The target is mRNA interferase, with this sequence: MGRPGLIWRGEVYYVDLGRPIGHEPAFRRLAVVVSVDILNNGPGGLVIVVPITTASYGLRSHVELEPDGSGLDHTSYARCDQLRVVSVERLSSRQGMIRPDQMRAIDQALRFVLDL

The starting binder is a nanobody, numbered sequentially along its chain: EVQLVESGGRLVRTGGSLRLSCAASGSISGVLLYGWFRQAPGKEREVVALIFRKPNRTWHADFVKGRFTISRDNAKNTVYLQMNSLKPEDTAVYYCAAADLFENAIYWGQGTQVTVSS

Predicted starting complex, target first:
Amino acid sequence: MGRPGLIWRGEVYYVDLGRPIGHEPAFRRLAVVVSVDILNNGPGGLVIVVPITTASYGLRSHVELEPDGSGLDHTSYARCDQLRVVSVERLSSRQGMIRPDQMRAIDQALRFVLDL
Amino acid sequence: EVQLVESGGRLVRTGGSLRLSCAASGSISGVLLYGWFRQAPGKEREVVALIFRKPNRTWHADFVKGRFTISRDNAKNTVYLQMNSLKPEDTAVYYCAAADLFENAIYWGQGTQVTVSS
């Protein structure tokens, strides 16, 4: 658990990916923060996130996440190929933290996606 | 351990163009993300554009979209910011940044001054 008001790598948030027009529902997705903590809490007001889905596609770029401690209700998948830069203002309630081993798996998937 | 050296900042007229360069050296094998930030007098530093190691993954702030383009020359380990249709509000010190996401570290250059005259 990070300090109050701070954003830490590995935390899971709901992220507002779109604003409703009229009566359209807001587009909101769970996502895990993958950017470094100095960026997360520094100038610029941006984070890099990986969206989370319950759908399994069996892709090497997708990392299985278990519900314990993360705020997830179901086995879920971090879609590392869909990493995205968002404003910190789009982050809503903190849901939890993924385990260190899961974060390491995400690191490997990101290296794959970014051709490292 | 990462050194970043910006260059190319100068005085330009409104509507003009300018290209900034950022040469990266040192322990850069772990750097996954480069970026340009800017800080105008009396303002907070703000992100302008980001580029990931994979070339088709870039991000630009809304206030520069369509005017600025970030790019990278892998062979020279150099990141560029092409600035077109410059406005007086673009006047700022521009900083290059590099992030090693896995070591939880970010590195900054010394900055280069861009001044856009009316």

All structures and binding outcomes here come from prediction, and none has been measured.

## Variant 1: A99I and I106M

With A99I and I106M in the binder's CDR3, predicted affinity increases greatly. A99 has no consistent contact with the target, whereas I99 reaches target L39. M106 keeps the old isoleucine's contact with target I38 and adds L39. Covering this hydrophobic patch more fully probably helps, though neither substitution can be credited alone. Both carry forward into the baseline, the best design so far.

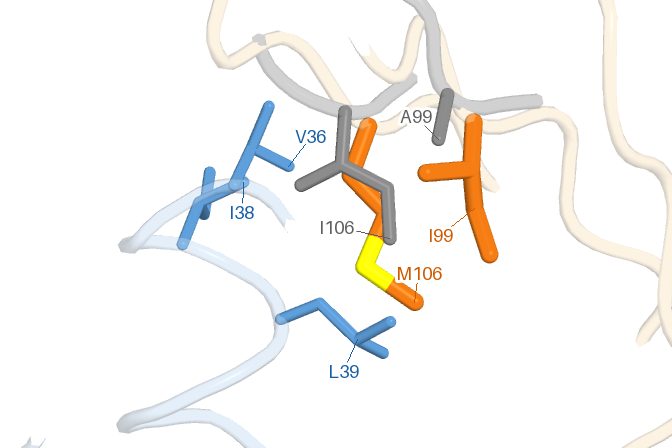
A99I and I106M beside target V36, I38 and L39, with old side chains in gray, new ones in orange and target residues in blue. These views use one predicted model apiece and draw its polar contacts as dashes; only those that persist from model to model count as bonds in the text.

## Variant 2: L101W

The CDR3 substitution L101W ranks lower than the baseline. Leucine rests against target S35. Tryptophan keeps that contact, adds target V34, V36 and I48, and hydrogen bonds to the V34 backbone, while binder P55 gains target L114. These added contacts do not explain the decline. L101 stays.

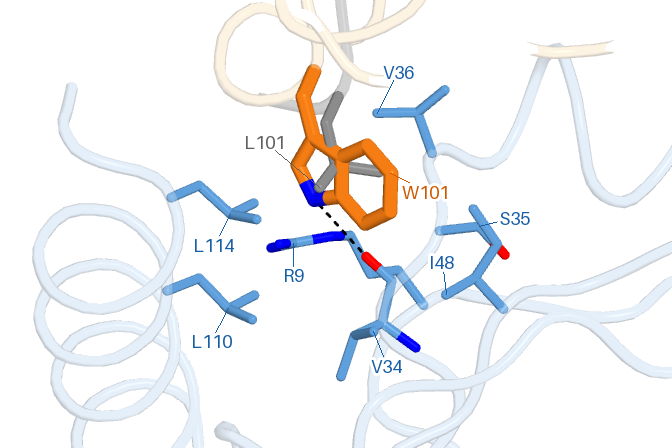
L101W among target residues including V34, S35, V36 and I48.

## Variant 3: K54Y

K54Y, in CDR2, is strongly disfavored by the calculation. Lysine lies against target D115, and tyrosine touches both D115 and L114. Losing a positive charge beside the aspartate may cost more than the added hydrophobic contact returns, and K54 is retained.

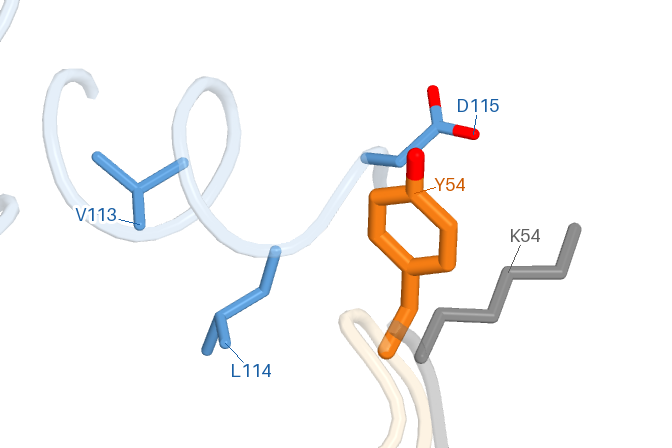
K54Y next to target V113, L114 and D115.

## Variant 4: W59I

Predicted affinity decreases sharply with W59I in CDR2. Tryptophan spans the target's strand residues L46 and V85, but isoleucine reaches only V85. A broad ring seems better able to cover both hydrophobic side chains. The baseline keeps W59.

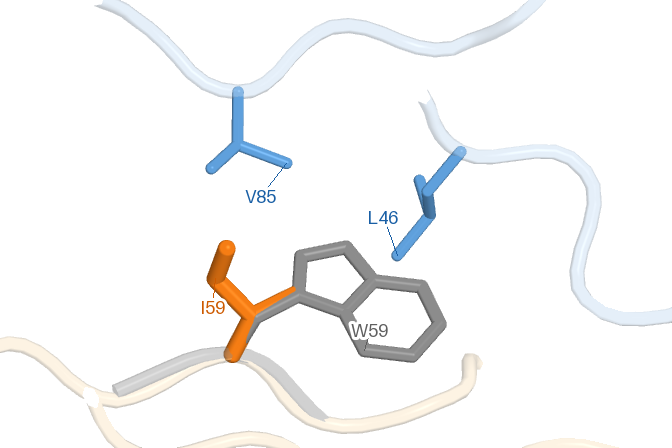
W59I with target L46 and V85, the previous binder superimposed on the new pose.

## Variant 5: F102I and N104I

Combining F102I and N104I in CDR3 makes the nanobody much less likely to bind, by the model. In the baseline, F102 sits against target D107, L110, R111 and L116, while N104 touches target V36 and hydrogen bonds to the backbone of D37 and I38. The variant cannot be placed reliably on the target and is dropped. This pair alone does not show which substitution is responsible.

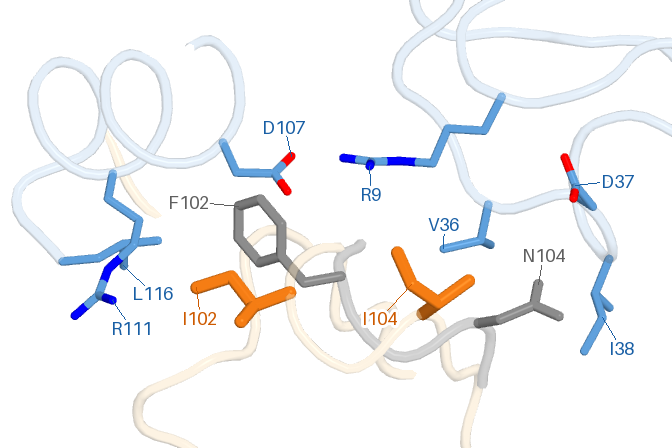
F102I and N104I near target residues including V36, D37, I38, D107 and R111.

## Variant 6: R57Q

R57Q in CDR2 is inferior by the score and is not kept. Arginine contacts target L83, whereas glutamine finds no lasting partner. The shorter, polar side chain probably offers too little reach and nonpolar surface to engage the leucine.

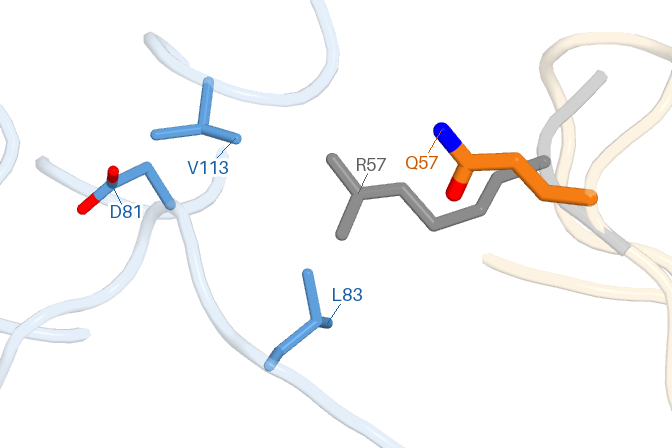
R57Q alongside target D81, L83 and V113.

## Variant 7: K54R and A105G

Pairing K54R in CDR2 with A105G in CDR3 gives a variant that ranks far lower. Arginine gives up lysine's contact with target D115, instead touching L114 and hydrogen bonding to the V113 backbone. Binder position 105 only grazes target I38 with either residue. The lost D115 contact could matter, as could extra loop flexibility from glycine, but the effects cannot be separated. Neither substitution is adopted.

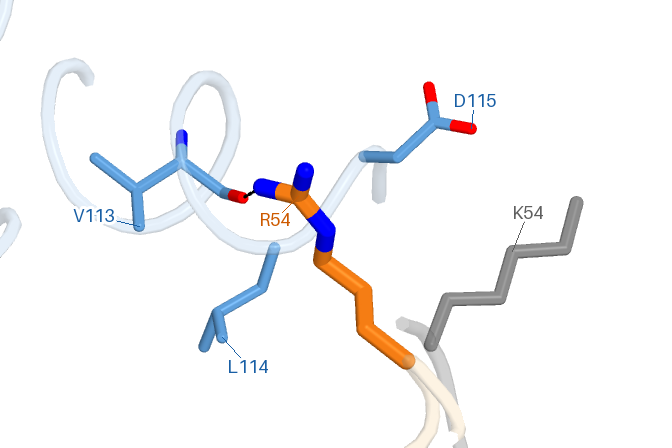
K54R with target V113, L114 and D115.

## Variant 8: F102V

With F102V alone in CDR3, predicted affinity decreases. Valine retains target R111 but loses D107, L110 and L116. Binder N104 also loses its hydrogen bonds to the backbone of target D37 and I38, although binder I99 gains target V36. The phenylalanine ring may both cover the target's helix and help position the rest of the loop. F102 remains.

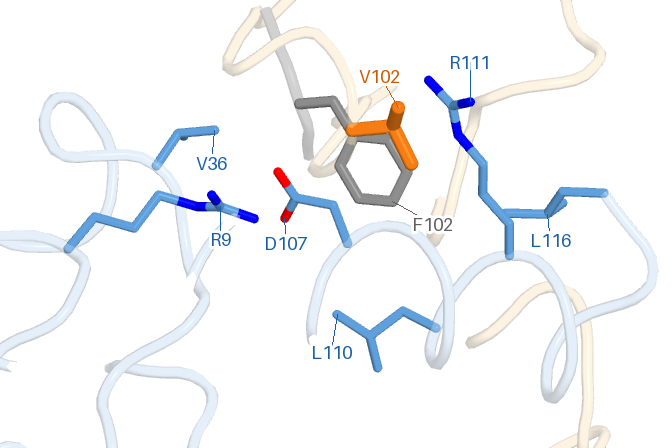
F102V facing target residues including D107, L110, R111 and L116.

## Variant 9: F102V and N104F

The calculation heavily disfavors the CDR3 pair F102V and N104F, and the baseline stands. No dependable complex emerges, so new contacts cannot be assigned. Because F102V alone does less harm, the further loss plausibly comes from replacing N104 with a ring that cannot hydrogen bond to the backbone of target D37 and I38.

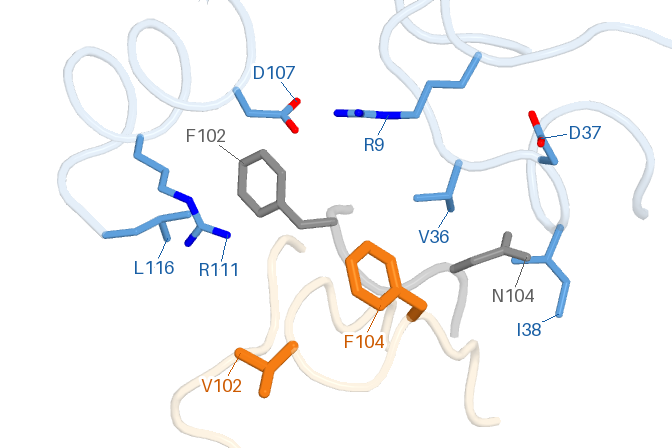
F102V and N104F overlaid on the earlier design's pose, near target V36, D37, I38, D107 and R111.

## Variant 10: F102W and N104G

F102W with N104G, again in CDR3, is far inferior by the score and is set aside. The binding arrangement is too uncertain to interpret. Tryptophan might crowd the site around target L110 and R111, and glycine removes the amide beside target D37 and I38, but either could account for the result.

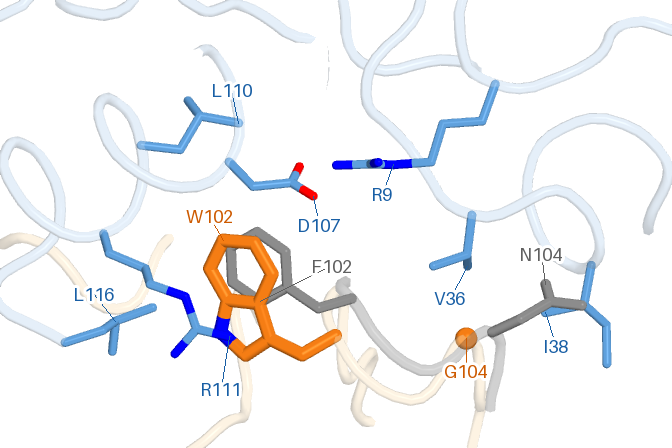
F102W and N104G with target residues including V36, I38, L110 and R111.

## Variant 11: L32F and M106I

Predicted affinity is essentially unchanged by L32F in CDR1 together with the CDR3 reversion M106I. Phenylalanine adds target I48 and L116 to leucine's contact with L114. I106 touches target I38 and L39 just as M106 does, and binder L101 loses target S35. The substitutions may each be neutral or may offset one another. The baseline is not replaced.

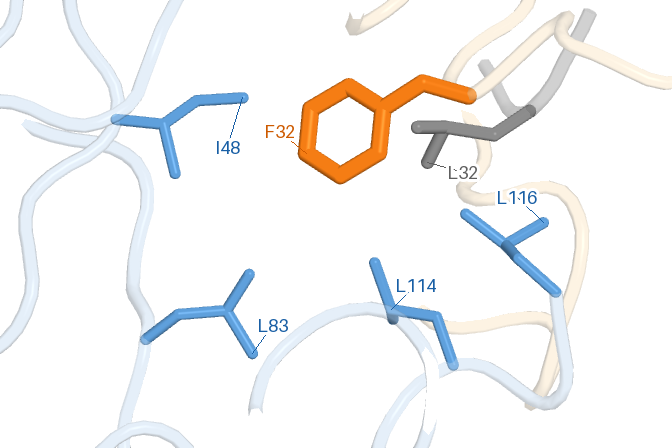
L32F beside target I48, L83, L114 and L116.

## Variant 12: N104I

On its own, N104I in CDR3 leaves the design much less likely to bind, by the model. Isoleucine is similar in size to asparagine, but its side chain cannot hydrogen bond to the backbone of target D37 and I38, and no trustworthy placement is found. This suggests that the polar amide matters, consistent with all three paired variants that remove it. N104 is kept.

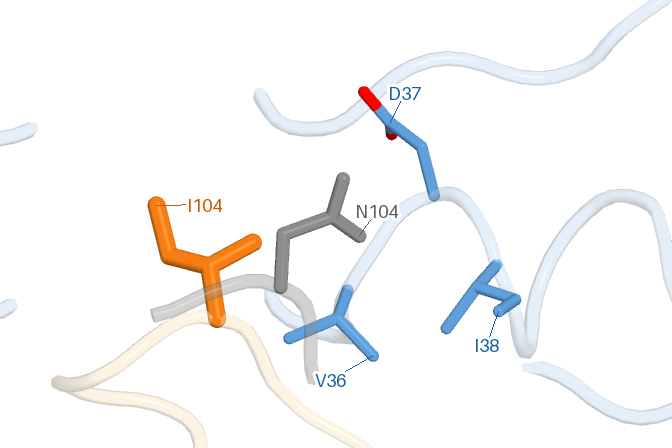
N104I next to target V36, D37 and I38.

## Variant 13: F52Y

The CDR2 substitution F52Y ranks far lower and is discarded. F52 nestles among target I48, L83 and L114, while the tyrosine variant has no well-defined binding mode. A likely reason is that the added hydroxyl finds neither room nor a hydrogen-bond partner in these nonpolar surroundings.

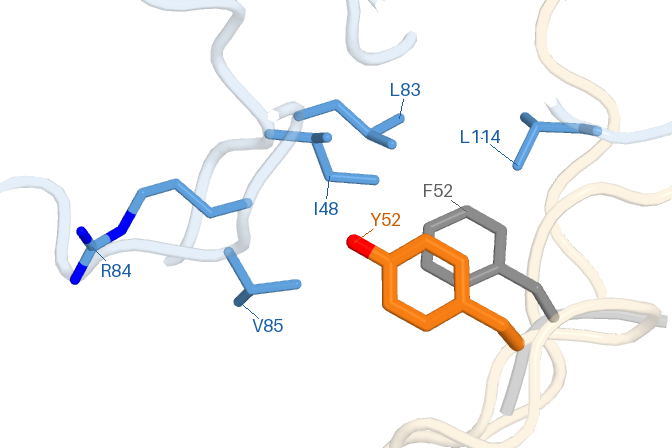
F52Y amid target I48, L83, R84, V85 and L114.

## Variant 14: L32A

L32A in CDR1 is favored by the calculation and enters the baseline. Leucine contacts target L114, whereas alanine merely brushes L114 and L116. Elsewhere, binder L33, F37 and I99 gain contacts with target I48, L39 and V36, respectively, although N104 loses its hydrogen bond to the backbone of target I38. Trimming one side chain may let other parts of the binder settle closer.

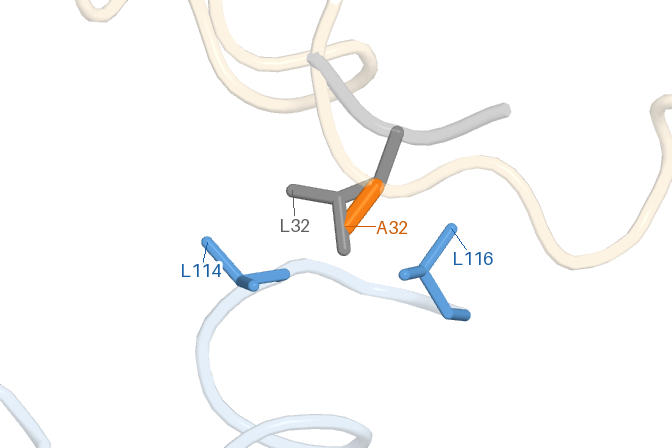
L32A near target L114 and L116.

## Variant 15: L101Y

Predicted affinity decreases steeply with L101Y in CDR3. In the current baseline, L101 touches target S35 and its backbone hydrogen bonds to target R9. With tyrosine, the binder's position on the target becomes uncertain. Taken with L101W, this suggests that large aromatic residues fit poorly here, and leucine stays.

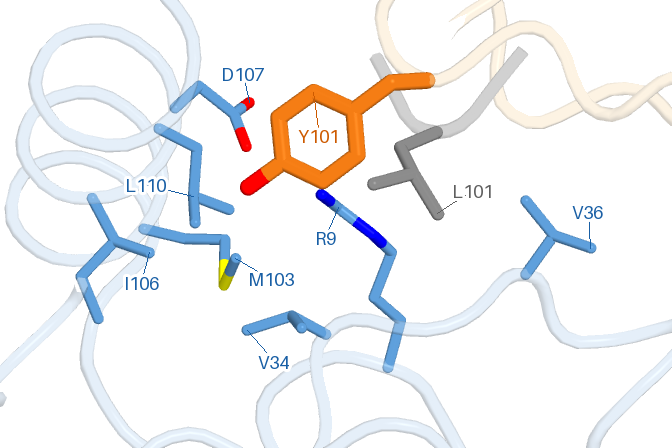
L101Y superimposed on the earlier design's pose, with target residues including R9, V34, V36 and L110.

## Variant 16: R57M

R57M in CDR2 is superior by the score and becomes part of the baseline. At this stage arginine hydrogen bonds to the backbone of target D81. Methionine trades that bond for contacts with target L83 and L114. A flexible nonpolar chain appears to suit these leucines better than either charged arginine or the polar glutamine tried earlier.

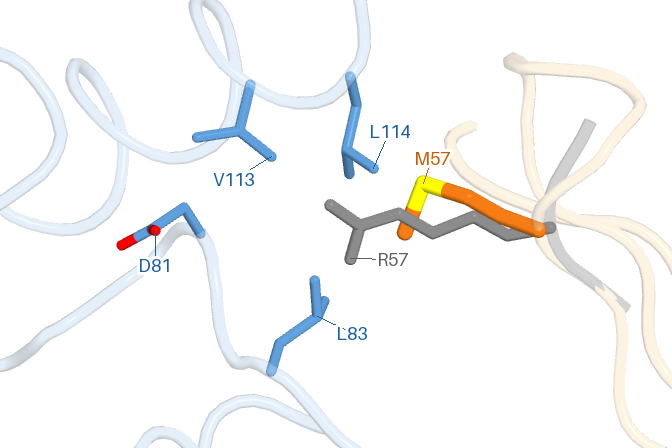
R57M with target D81, L83, V113 and L114.

## Variant 17: W59F

W59F in CDR2 ranks about level with the baseline, which retains tryptophan. Both rings contact target L46 and V85. Since isoleucine misses L46 and fares much worse, spanning the two residues seems to matter more than which of these rings does it.

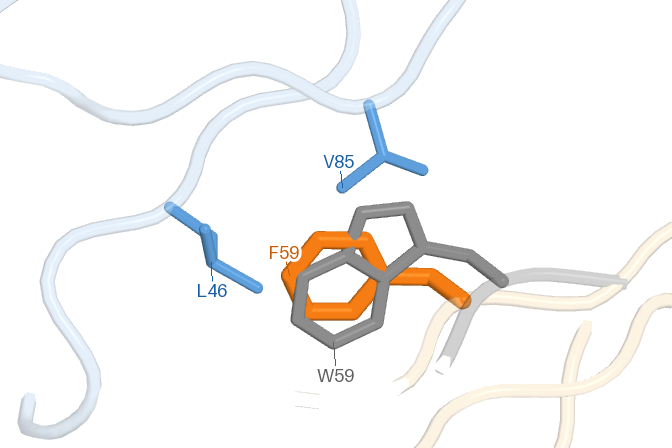
W59F against target L46 and V85.

## Variant 18: M57R and M106E

The CDR2 reversion M57R, combined with M106E in CDR3, is strongly disfavored by the calculation. Arginine keeps target L83 and hydrogen bonds to the D81 and L83 backbone, but loses L114. Where M106 contacts target V36, I38 and L39, glutamate retains only I38. Binder F37 and I99 also lose target L39 and V36, respectively, and binder N104 loses a hydrogen bond to target D37.

Arginine at position 57 has already ranked below methionine, and a charge on the hydrophobic patch probably adds to the penalty, though M106E is not tested alone. Both methionines stay.

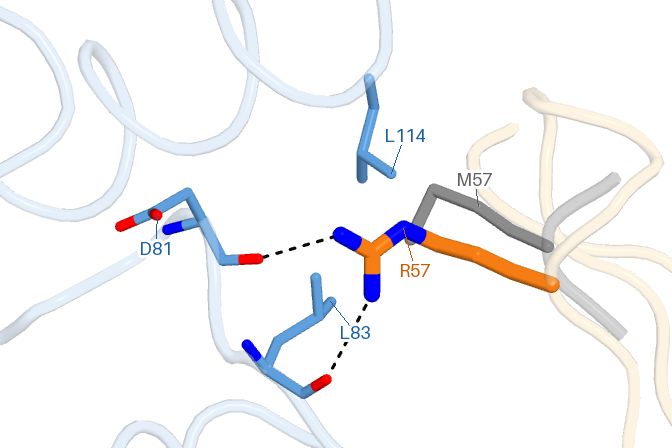
M57R beside target D81, L83 and L114.

## Variant 19: P55I

With P55I in CDR2, predicted affinity increases, and the substitution is kept. Proline makes no persistent target contact, while isoleucine lies against target L114. Neighboring binder K54 shifts from target L114 to L116. The gain plausibly comes from giving L114 a nonpolar partner, perhaps helped by releasing proline's constraint on the loop.

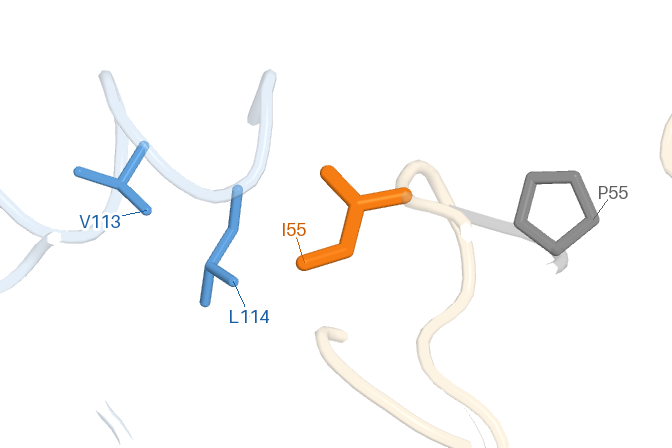
P55I with target V113 and L114, the previous binder overlaid on the new pose.

## The resulting design

The best design overall carries L32A, P55I, R57M, A99I and I106M, and it ranks far higher than the starting nanobody, with a confidently predicted interface.

Its sequence is: EVQLVESGGRLVRTGGSLRLSCAASGSISGVALYGWFRQAPGKEREVVALIFRKINMTWHADFVKGRFTISRDNAKNTVYLQMNSLKPEDTAVYYCAAIDLFENAMYWGQGTQVTVSS

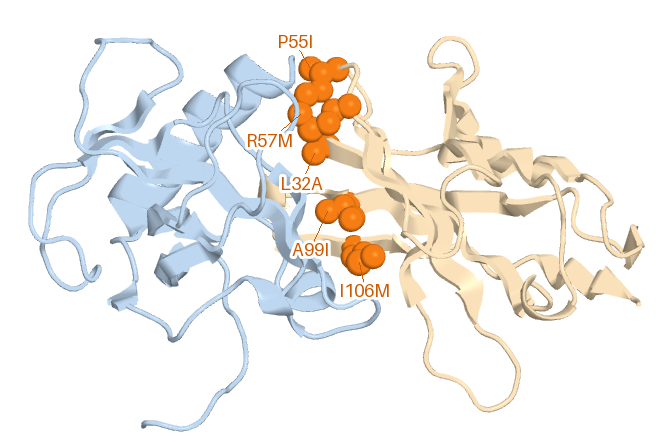
The whole final complex, with the target in pale blue, the binder in pale orange and side chains that differ from the start as orange spheres.

## What the target wants from a binder

The predictions favor a largely hydrophobic interface with a few well-placed polar groups. In CDR3, they favor nonpolar I99 and M106, introduced together, at the target patch formed by V36, I38 and L39. Phenylalanine is preferred at binder position 102, against target D107, L110, R111 and L116, and asparagine at 104, where it hydrogen bonds to target D37. Leucine suits position 101, whose backbone bonds to target R9.

In CDR2, the calculation prefers F52 against target L83, V85 and L114, and either tryptophan or phenylalanine at 59 across target L46 and V85. It also favors K54, which forms a salt bridge with target D115 in the final model. Nonpolar residues are preferred at 55 and 57, although M57 shows no regular contact in the final complex. A small residue does well at CDR1 position 32, beside the contact between binder L33 and target I48. Framework residues F37, R45 and V47 complete the interface along target L39, P43, G44 and L46.

The predictions argue against a hydroxyl on the ring at binder position 52, tyrosine at 54, glutamine at 57, small branched side chains at 59 or 102, large aromatics at 101 and loss of the amide at 104. Arginine at 54 and glutamate at 106 are also suspect, though each is tested only alongside another substitution.